Shaping a nanobody against ribosomal protein uS11

The starting design is a nanobody of 115 residues that lies against a group of strands and a neighbouring loop on small ribosomal subunit protein uS11 from Rickettsiales. Every structure here is computed, and every effect on binding is a prediction rather than a measurement.

Target sequence: MAKKVVYSGIVHVVASFNNTYVCVTDLNGCVIAWSSSGANNFKGSKKSTPYAAQIAARSAITKAYDQYGLRAATVKISGPGAGRESAVRAVAEKVIVTAIEDRTPVPHNGTQPPKRRRI

Starting nanobody: QVQLVESGGALVQPGGSLRLSCAASGFTLSDRLGRWYRQAPGKEREWVAGMSTIFDLISYEDSVKGRFTISRDDARNTVYLQMNSLKPEDTAVYYCNVMQDEDYWGQGTQVTVSS

Folding the sequences together gives this model.
Amino acid sequence: MAKKVVYSGIVHVVASFNNTYVCVTDLNGCVIAWSSSGANNFKGSKKSTPYAAQIAARSAITKAYDQYGLRAATVKISGPGAGRESAVRAVAEKVIVTAIEDRTPVPHNGTQPPKRRRI
Amino acid sequence: QVQLVESGGALVQPGGSLRLSCAASGFTLSDRLGRWYRQAPGKEREWVAGMSTIFDLISYEDSVKGRFTISRDDARNTVYLQMNSLKPEDTAVYYCNVMQDEDYWGQGTQVTVSS
């Protein structure tokens, strides 16, 4: 189908409470491979496990590696799910991970001044 | 069960605008990847735009950036493609695609840009 070669790309990982989603894009954001733990036949609470995340990431990265020639990627991860490190490790099995961006929110509320007045 | 229905394709003059719609039924768009592709006569189908709320992604093929806008309305379960500053090169059948466990496609809507 596509004859495009993508040597460097971005792996997006969202580890939610219910599922781990993985997609691989080129540098423009065009999705070249997609997978999830649900798409790999994990069900219920097993969809959010580290093992299911590993399988989802391996599936997506292998497609990108084989079909588009992917060899290097930045990994952008977010969400509270348990499979974050497992997904990154699975990506690294096939490609060079050039950077990891963790988009999980960092709490800063303990240092924020009150904005409301007491009147 | 799953159905995608495109609409909005028309004949339009260069420089004009069109809005394509892709209404989904049998599922919700929620965590799914929505995409638009197009196929010009004698050419392979090519990706145009994609969006996903799960991945916080909105992306466009280079030749349409700044002219086309992909969006969605979760209440109407619909993906849109707003096409501005249309050129004859944009003439194609436009296909809606939604990723589930495998790709799901609509039947396409014809856009023709010609004087």

Numbering is sequential along each chain, with no antibody scheme. In the binder's CDR2, I54 rests on the target's V14 and Y21, F55 on its H12, V14, Y21, V22, C23 and W34, and L57 on its H12. S59 hydrogen bonds to the backbone of target G29. Elsewhere, L33 in CDR1 meets target V31, framework W47 meets target C30, and M99 in CDR3 meets target W34. Each variant is compared with the parent, the best design up to that point, and every mutation is in the binder.

What happens when CDR2 takes I54L and S59F? The pair is expected to hurt, so the parent stays. The variant has no reliable placement on the target, leaving only the old contacts to reason from. Leucine changes the shape offered to target V14 and Y21, while phenylalanine replaces the small hydroxyl beside target G29 with a large ring. Either could be responsible.

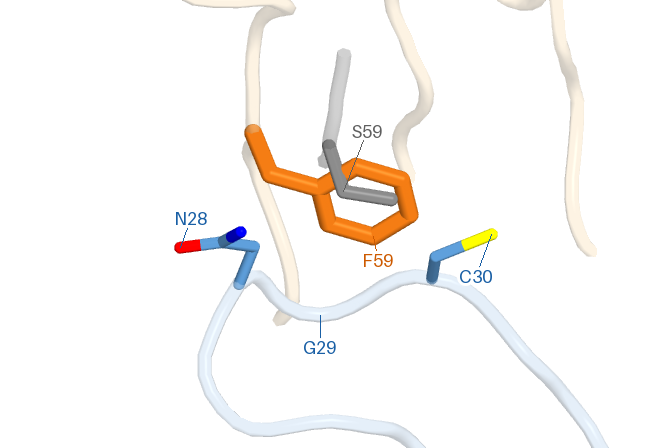
S59F near target N28, G29 and C30, with the old side chain gray, the new one orange and the target's residues blue. Here and below, any dashes link polar atoms that lie close in one sampled model; the description keeps to bonds found in a majority of the models.

How do D31S, L33F, F55Y and S59G fare together? They are expected to hurt, and the binder's position becomes uncertain. D31 only brushes target Y21 in the parent, but the other mutations disturb firmer contacts. They put a ring by target V31, add a hydroxyl to the well-surrounded F55, and remove the serine side chain by target G29. No single culprit can be named.

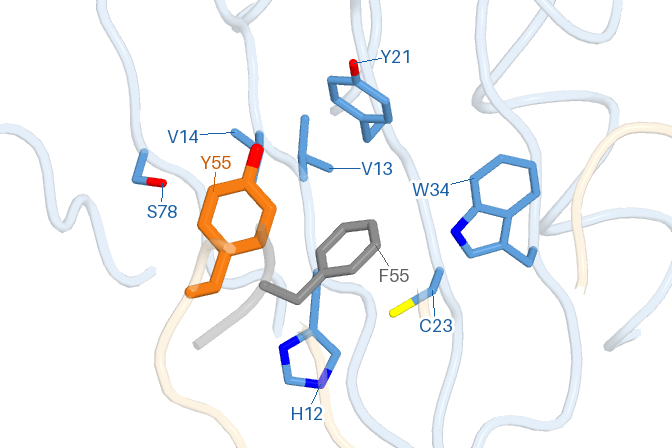
F55Y laid onto the parent's pose, with target H12, V13, V14, Y21, C23, W34 and S78.

What does S59I do alone? It is expected to hurt, again with no dependable model of the complex. Isoleucine is bulkier than serine and has no hydroxyl to offer the backbone of target G29. Since phenylalanine and glycine also appear in poorer variants, this spot may need a small side chain that can hydrogen bond.

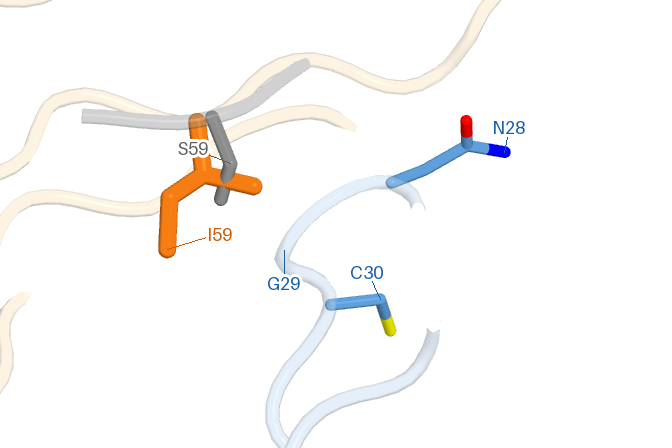
S59I laid onto the parent's pose, with target N28, G29 and C30.

What comes of Q100G in CDR3? This mutation is expected to help, and the variant becomes the parent. Glutamine and glycine both merely graze target W34, but the neighbouring D101 now lies against target A39. Glycine allows backbone shapes that other residues resist, so it may let the loop settle closer.

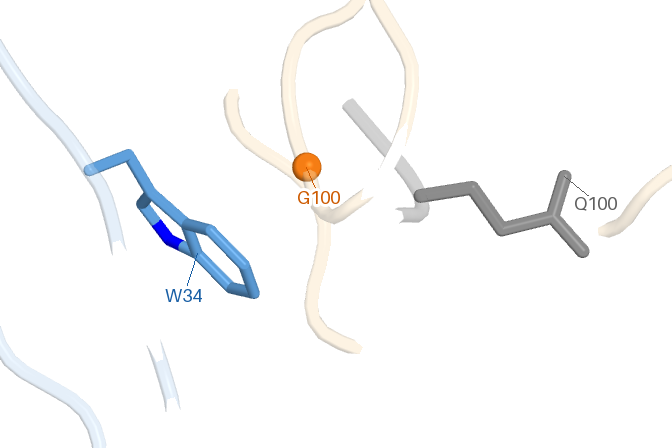
Q100G beside target W34.

How does L33V in CDR1 compare? It is expected to help and is carried forward. In the current parent, leucine touches target V31 and W34, whereas valine touches only V31. The gain therefore has no new contact at this position to explain it. Perhaps the shorter hydrophobic side chain lets its neighbours sit more comfortably.

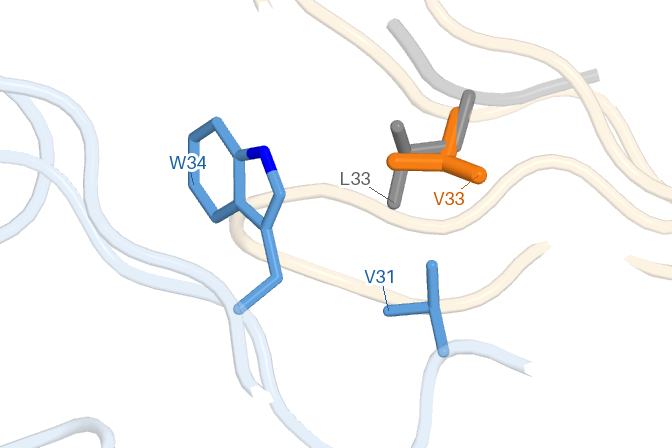
L33V with target V31 and W34.

What about D31E with G100R? The combination is expected to hurt and is dropped. D31 lies on target Y21, and its backbone hydrogen bonds to target W34. The longer glutamate makes a hydrogen bond to Y21 but gives up the one to W34. Arginine at 100 only skims W34, and D101 leaves target A39. Either loss might outweigh the new bond.

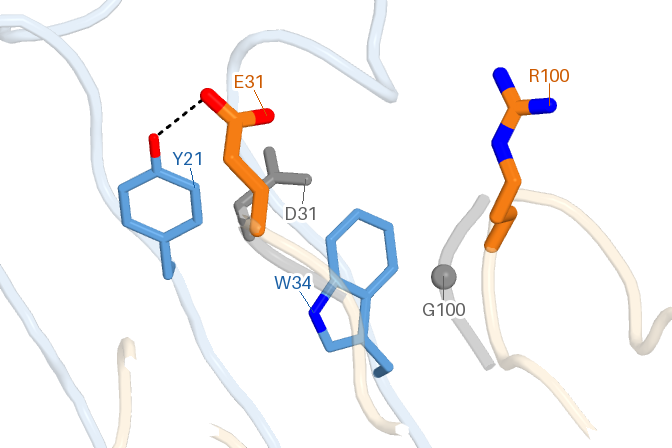
D31E and G100R with target Y21 and W34.

What follows from R32L and R35K in CDR1? They are expected to help, and both enter the parent. R32 has no lasting contact with the target, while leucine lies against target W34, a natural partner for a hydrophobic side chain. Lysine preserves the hydrogen bond that R35 makes to the backbone of target V31, and binder M99 gains contact with target I32. The added hydrophobic packing is a plausible cause, though the mutations are not tested apart.

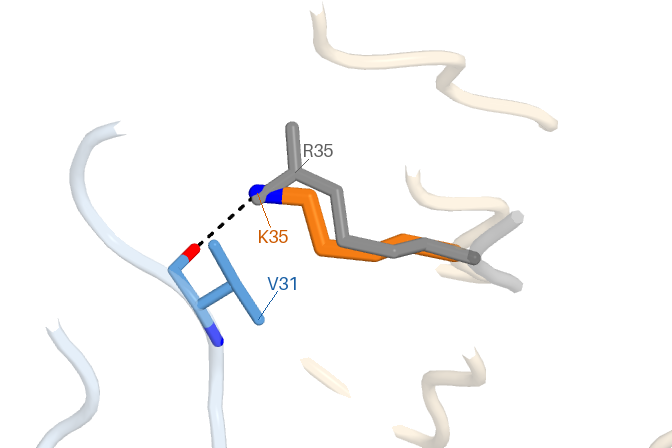
R35K beside target V31.

How does the design respond to D31G, V33E, G100L and D101Y? These are expected to hurt badly, and no convincing arrangement of the complex emerges. In this parent, D31 hydrogen bonds to target Y21 as well as W34, and glycine removes its side chain. Glutamate brings charge to the hydrophobic contact with target V31, while CDR3 gains bulk near target W34 and A39. Any of these could contribute.

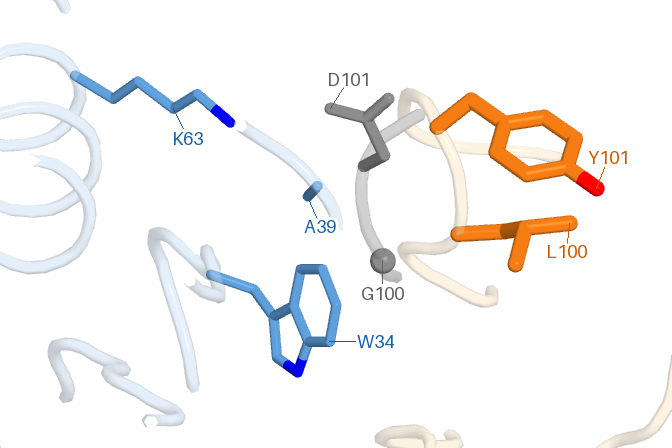
D101Y and G100L laid onto the parent's pose, with target W34, A39 and K63.

Does L57I in CDR2 matter? It is expected to make little difference, so the parent keeps leucine. Both side chains rest on target H12. They share size and hydrophobic character, and the site seems indifferent to where the branch falls.

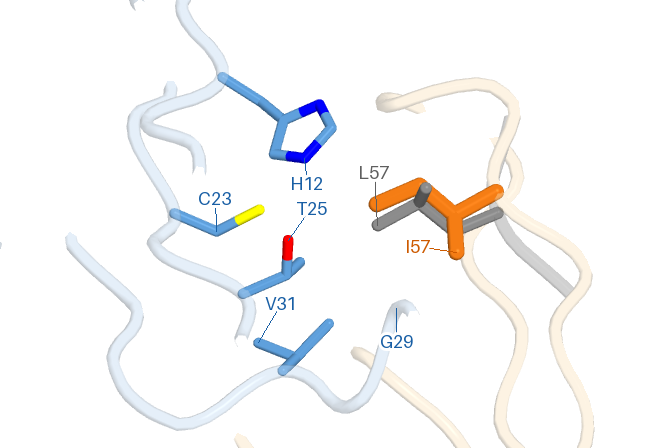
L57I with target H12, C23, T25, G29 and V31.

And M99F in CDR3? Predicted binding stays about level, and methionine remains. Phenylalanine covers the same target stretch of V31, I32, A33 and W34. Binder D101 gains contact with W34 while binder L32 loses it, so the changes may cancel. This position appears to accept either a flexible hydrophobic chain or a ring.

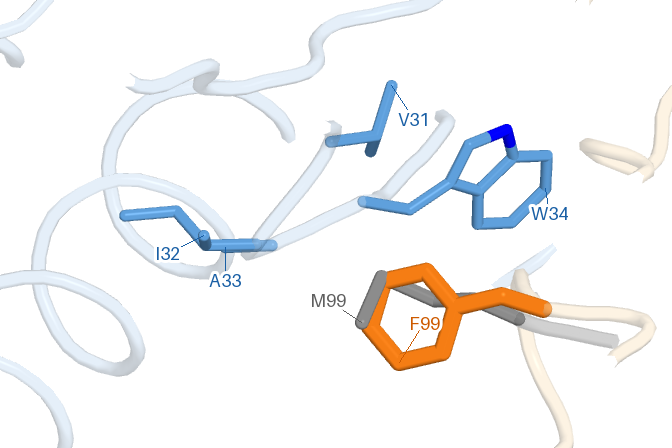
M99F along target V31, I32, A33 and W34.

Where do K35R, T53E, L57I and G100Q lead? The set is expected to hurt considerably. The mutated positions look much as before: R35 bonds to the backbone of target V31, E53 finds no stable partner, I57 rests on target H12, and Q100 grazes target W34. However, the unmutated D31 loses its hold on target Y21 and its backbone bond to W34. That indirect loss may explain the result. L57I is neutral alone, which points toward the other mutations.

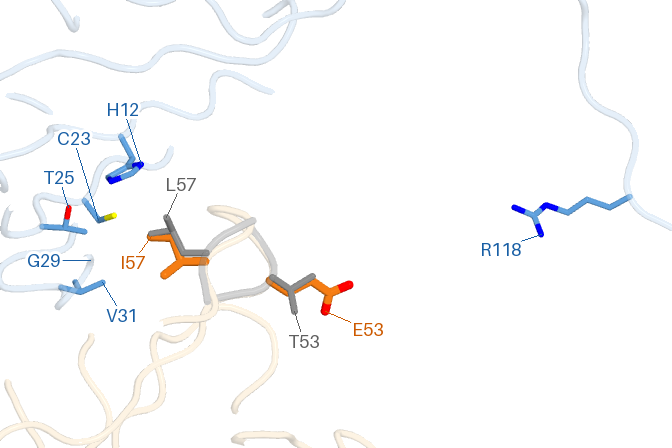
L57I and T53E with target H12, C23, T25, G29, V31 and R118.

What is the effect of V33I, G34S, K35R and G100D? This variant is expected to hurt a great deal, despite some new contacts. I33 reaches target W34 as well as V31, and the backbone of D100 hydrogen bonds to W34. S34 stays clear of the target, and R35 keeps the bond to target V31. Yet D31 again loses its contacts with target Y21 and W34. Both this variant and the previous one restore arginine at 35 and replace glycine at 100, but neither isolates the cause.

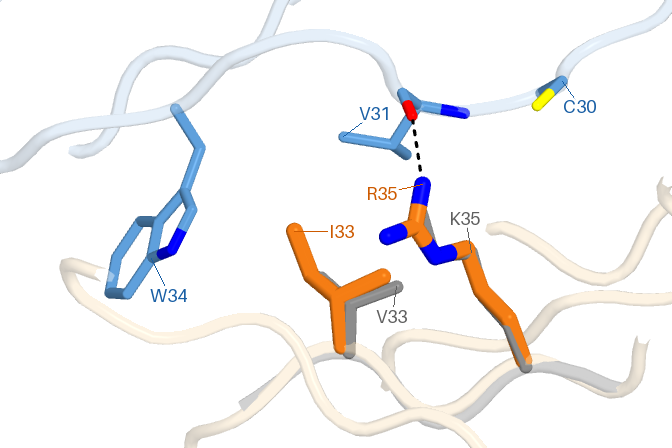
V33I and K35R with target C30, V31 and W34, the parent laid onto the variant's pose.

How does L57F fare? A large loss of binding is expected. Leucine rests on target H12, but the ring leaves that residue and lies on target T25 and V31. It may be too large for the space that leucine and isoleucine occupy.

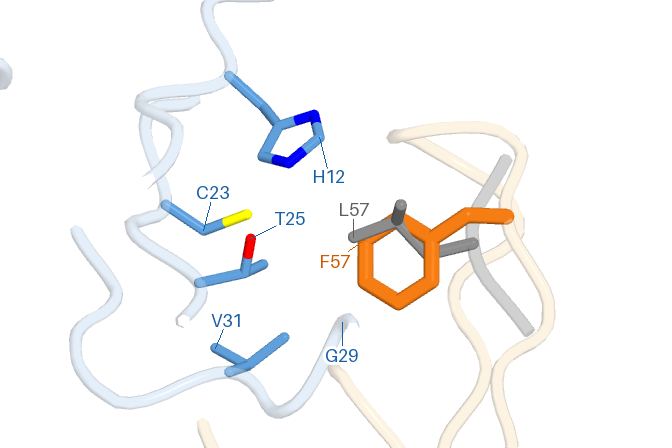
L57F with target H12, C23, T25, G29 and V31.

What about L57N at the same position? It is expected to hurt, though less than phenylalanine. Asparagine is near leucine in size but polar, and it gives up target H12 for glancing contact with target G29 and V31. Taken together, the substitutions suggest that this site needs both hydrophobic character and moderate size.

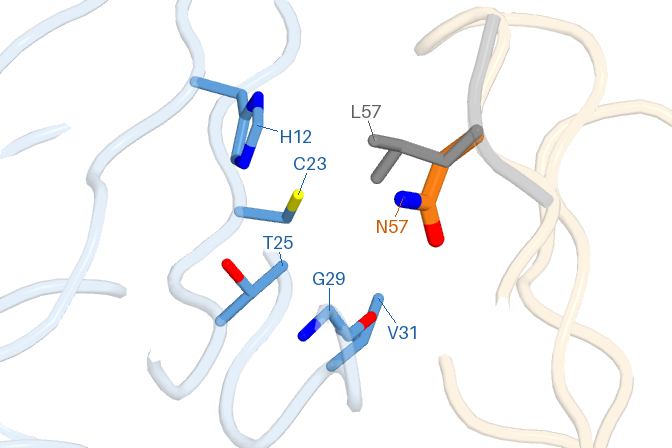
L57N with target H12, C23, T25, G29 and V31.

What do L29I, I54V, L57I and D101S do together? They are expected to help, and all four are carried forward. Binder position 29 stays off the target, V54 keeps the contacts with target V14 and Y21, and I57 keeps target H12. S101 trades aspartate's packing on target A39 for light touches on W34, A39 and K63. These contacts do not explain the gain, and L57I, the only one tested alone, is neutral.

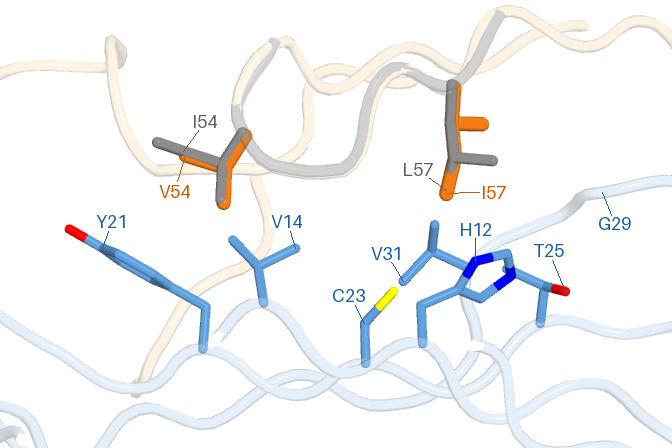
L57I and I54V with target H12, V14, Y21, C23, T25, G29 and V31.

What happens with F55N? It is expected to hurt severely, and the binder can no longer be placed with confidence. The phenylalanine ring spans target H12, V14, Y21, V22, C23 and W34, a largely hydrophobic and aromatic surface. A small polar amide probably cannot cover it.

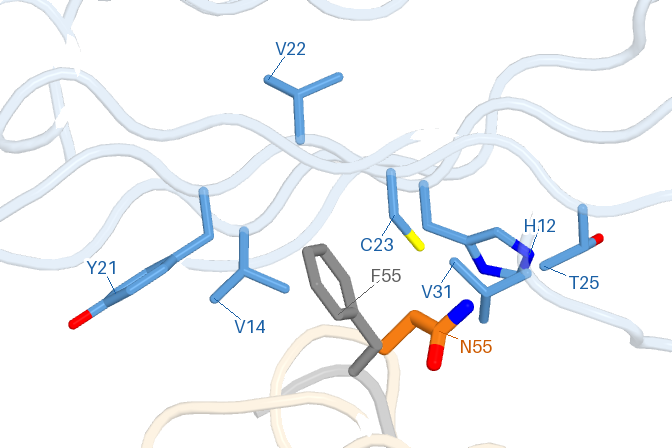
F55N laid onto the parent's pose, with target H12, V14, Y21, V22, C23, T25 and V31.

How does V54F, next door, turn out? This too is expected to hurt greatly. Phenylalanine touches target V14 and Y21 just as valine does, so the contacts alone give no reason. Crowding is a reasonable guess, since the better designs carry valine or isoleucine here.

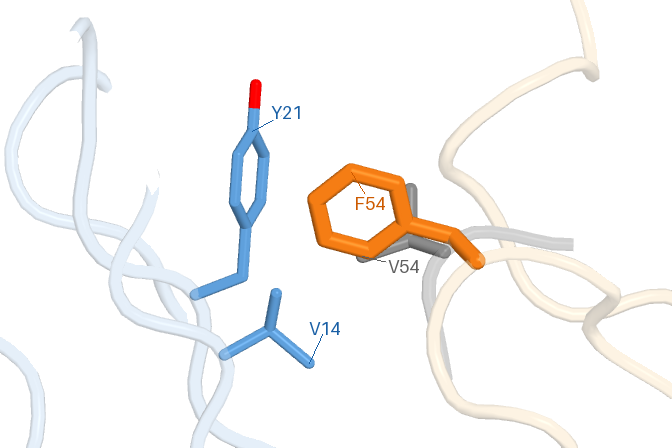
V54F against target V14 and Y21.

What does I57L do in this parent? No real change is expected, and isoleucine stays. Both residues sit on target H12, matching the earlier swap in the opposite direction.

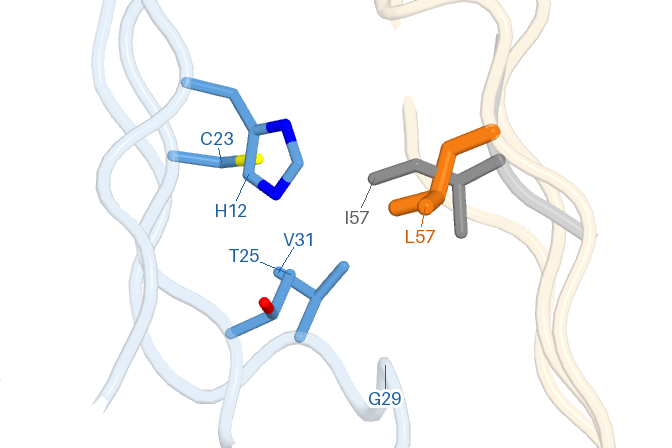
I57L with target H12, C23, T25, G29 and V31.

What results from D31S, V54R, F55L and G100Y? They are expected to hurt heavily, leaving no trustworthy bound position. The set removes the aspartate that bonds to target Y21, puts a long charged chain by target V14, replaces the central ring with a smaller leucine, and adds bulk near target W34. Their separate effects are unknown.

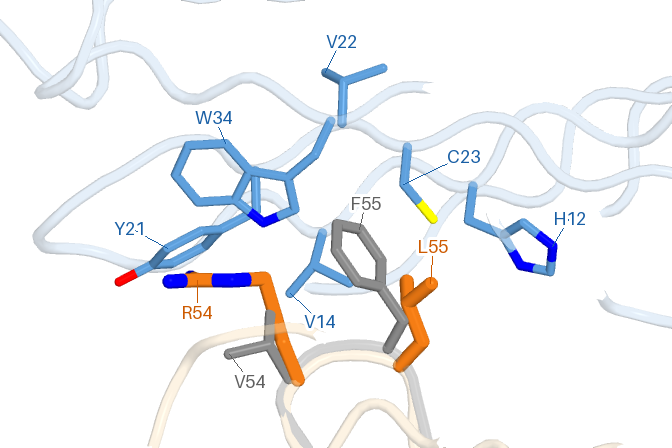
F55L and V54R laid onto the parent's pose, with target H12, V14, Y21, V22, C23 and W34.

The best design overall carries L29I, R32L, L33V, R35K, I54V, L57I, Q100G and D101S. It is predicted to bind far better than the start, with a confidently modelled interface.

Final nanobody: QVQLVESGGALVQPGGSLRLSCAASGFTISDLVGKWYRQAPGKEREWVAGMSTVFDIISYEDSVKGRFTISRDDARNTVYLQMNSLKPEDTAVYYCNVMGSEDYWGQGTQVTVSS

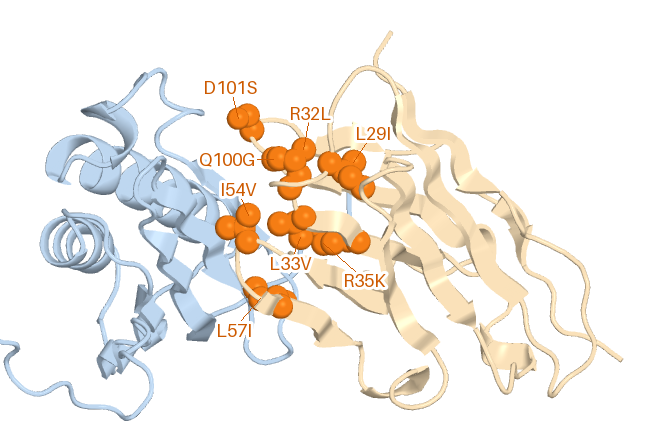
The whole final complex, with the target pale blue, the binder pale orange and side chains that differ from the start as orange spheres.

Against this target, the predictions favor closely fitted hydrophobic side chains on the strands. The binder's F55 is central, flanked by a compact valine or isoleucine at 54 on target V14 and Y21, and leucine or isoleucine at 57 on target H12. Binder L32, V33 and either methionine or phenylalanine at 99 suit the target stretch from V31 to W34. Framework W47 lies on target G29 and C30 but is never varied.

Around that packing, the predictions favor keeping the hydrogen bonds from binder D31 to target Y21 and W34, from K35 to the backbone of target V31, and from S59 to the backbone of target G29. They also favor glycine at 100. They argue against rings at 54 or 57, asparagine at 55 or 57, a bulky hydrophobic residue at 59, and combinations that pull D31 off the target, even when new contacts appear elsewhere.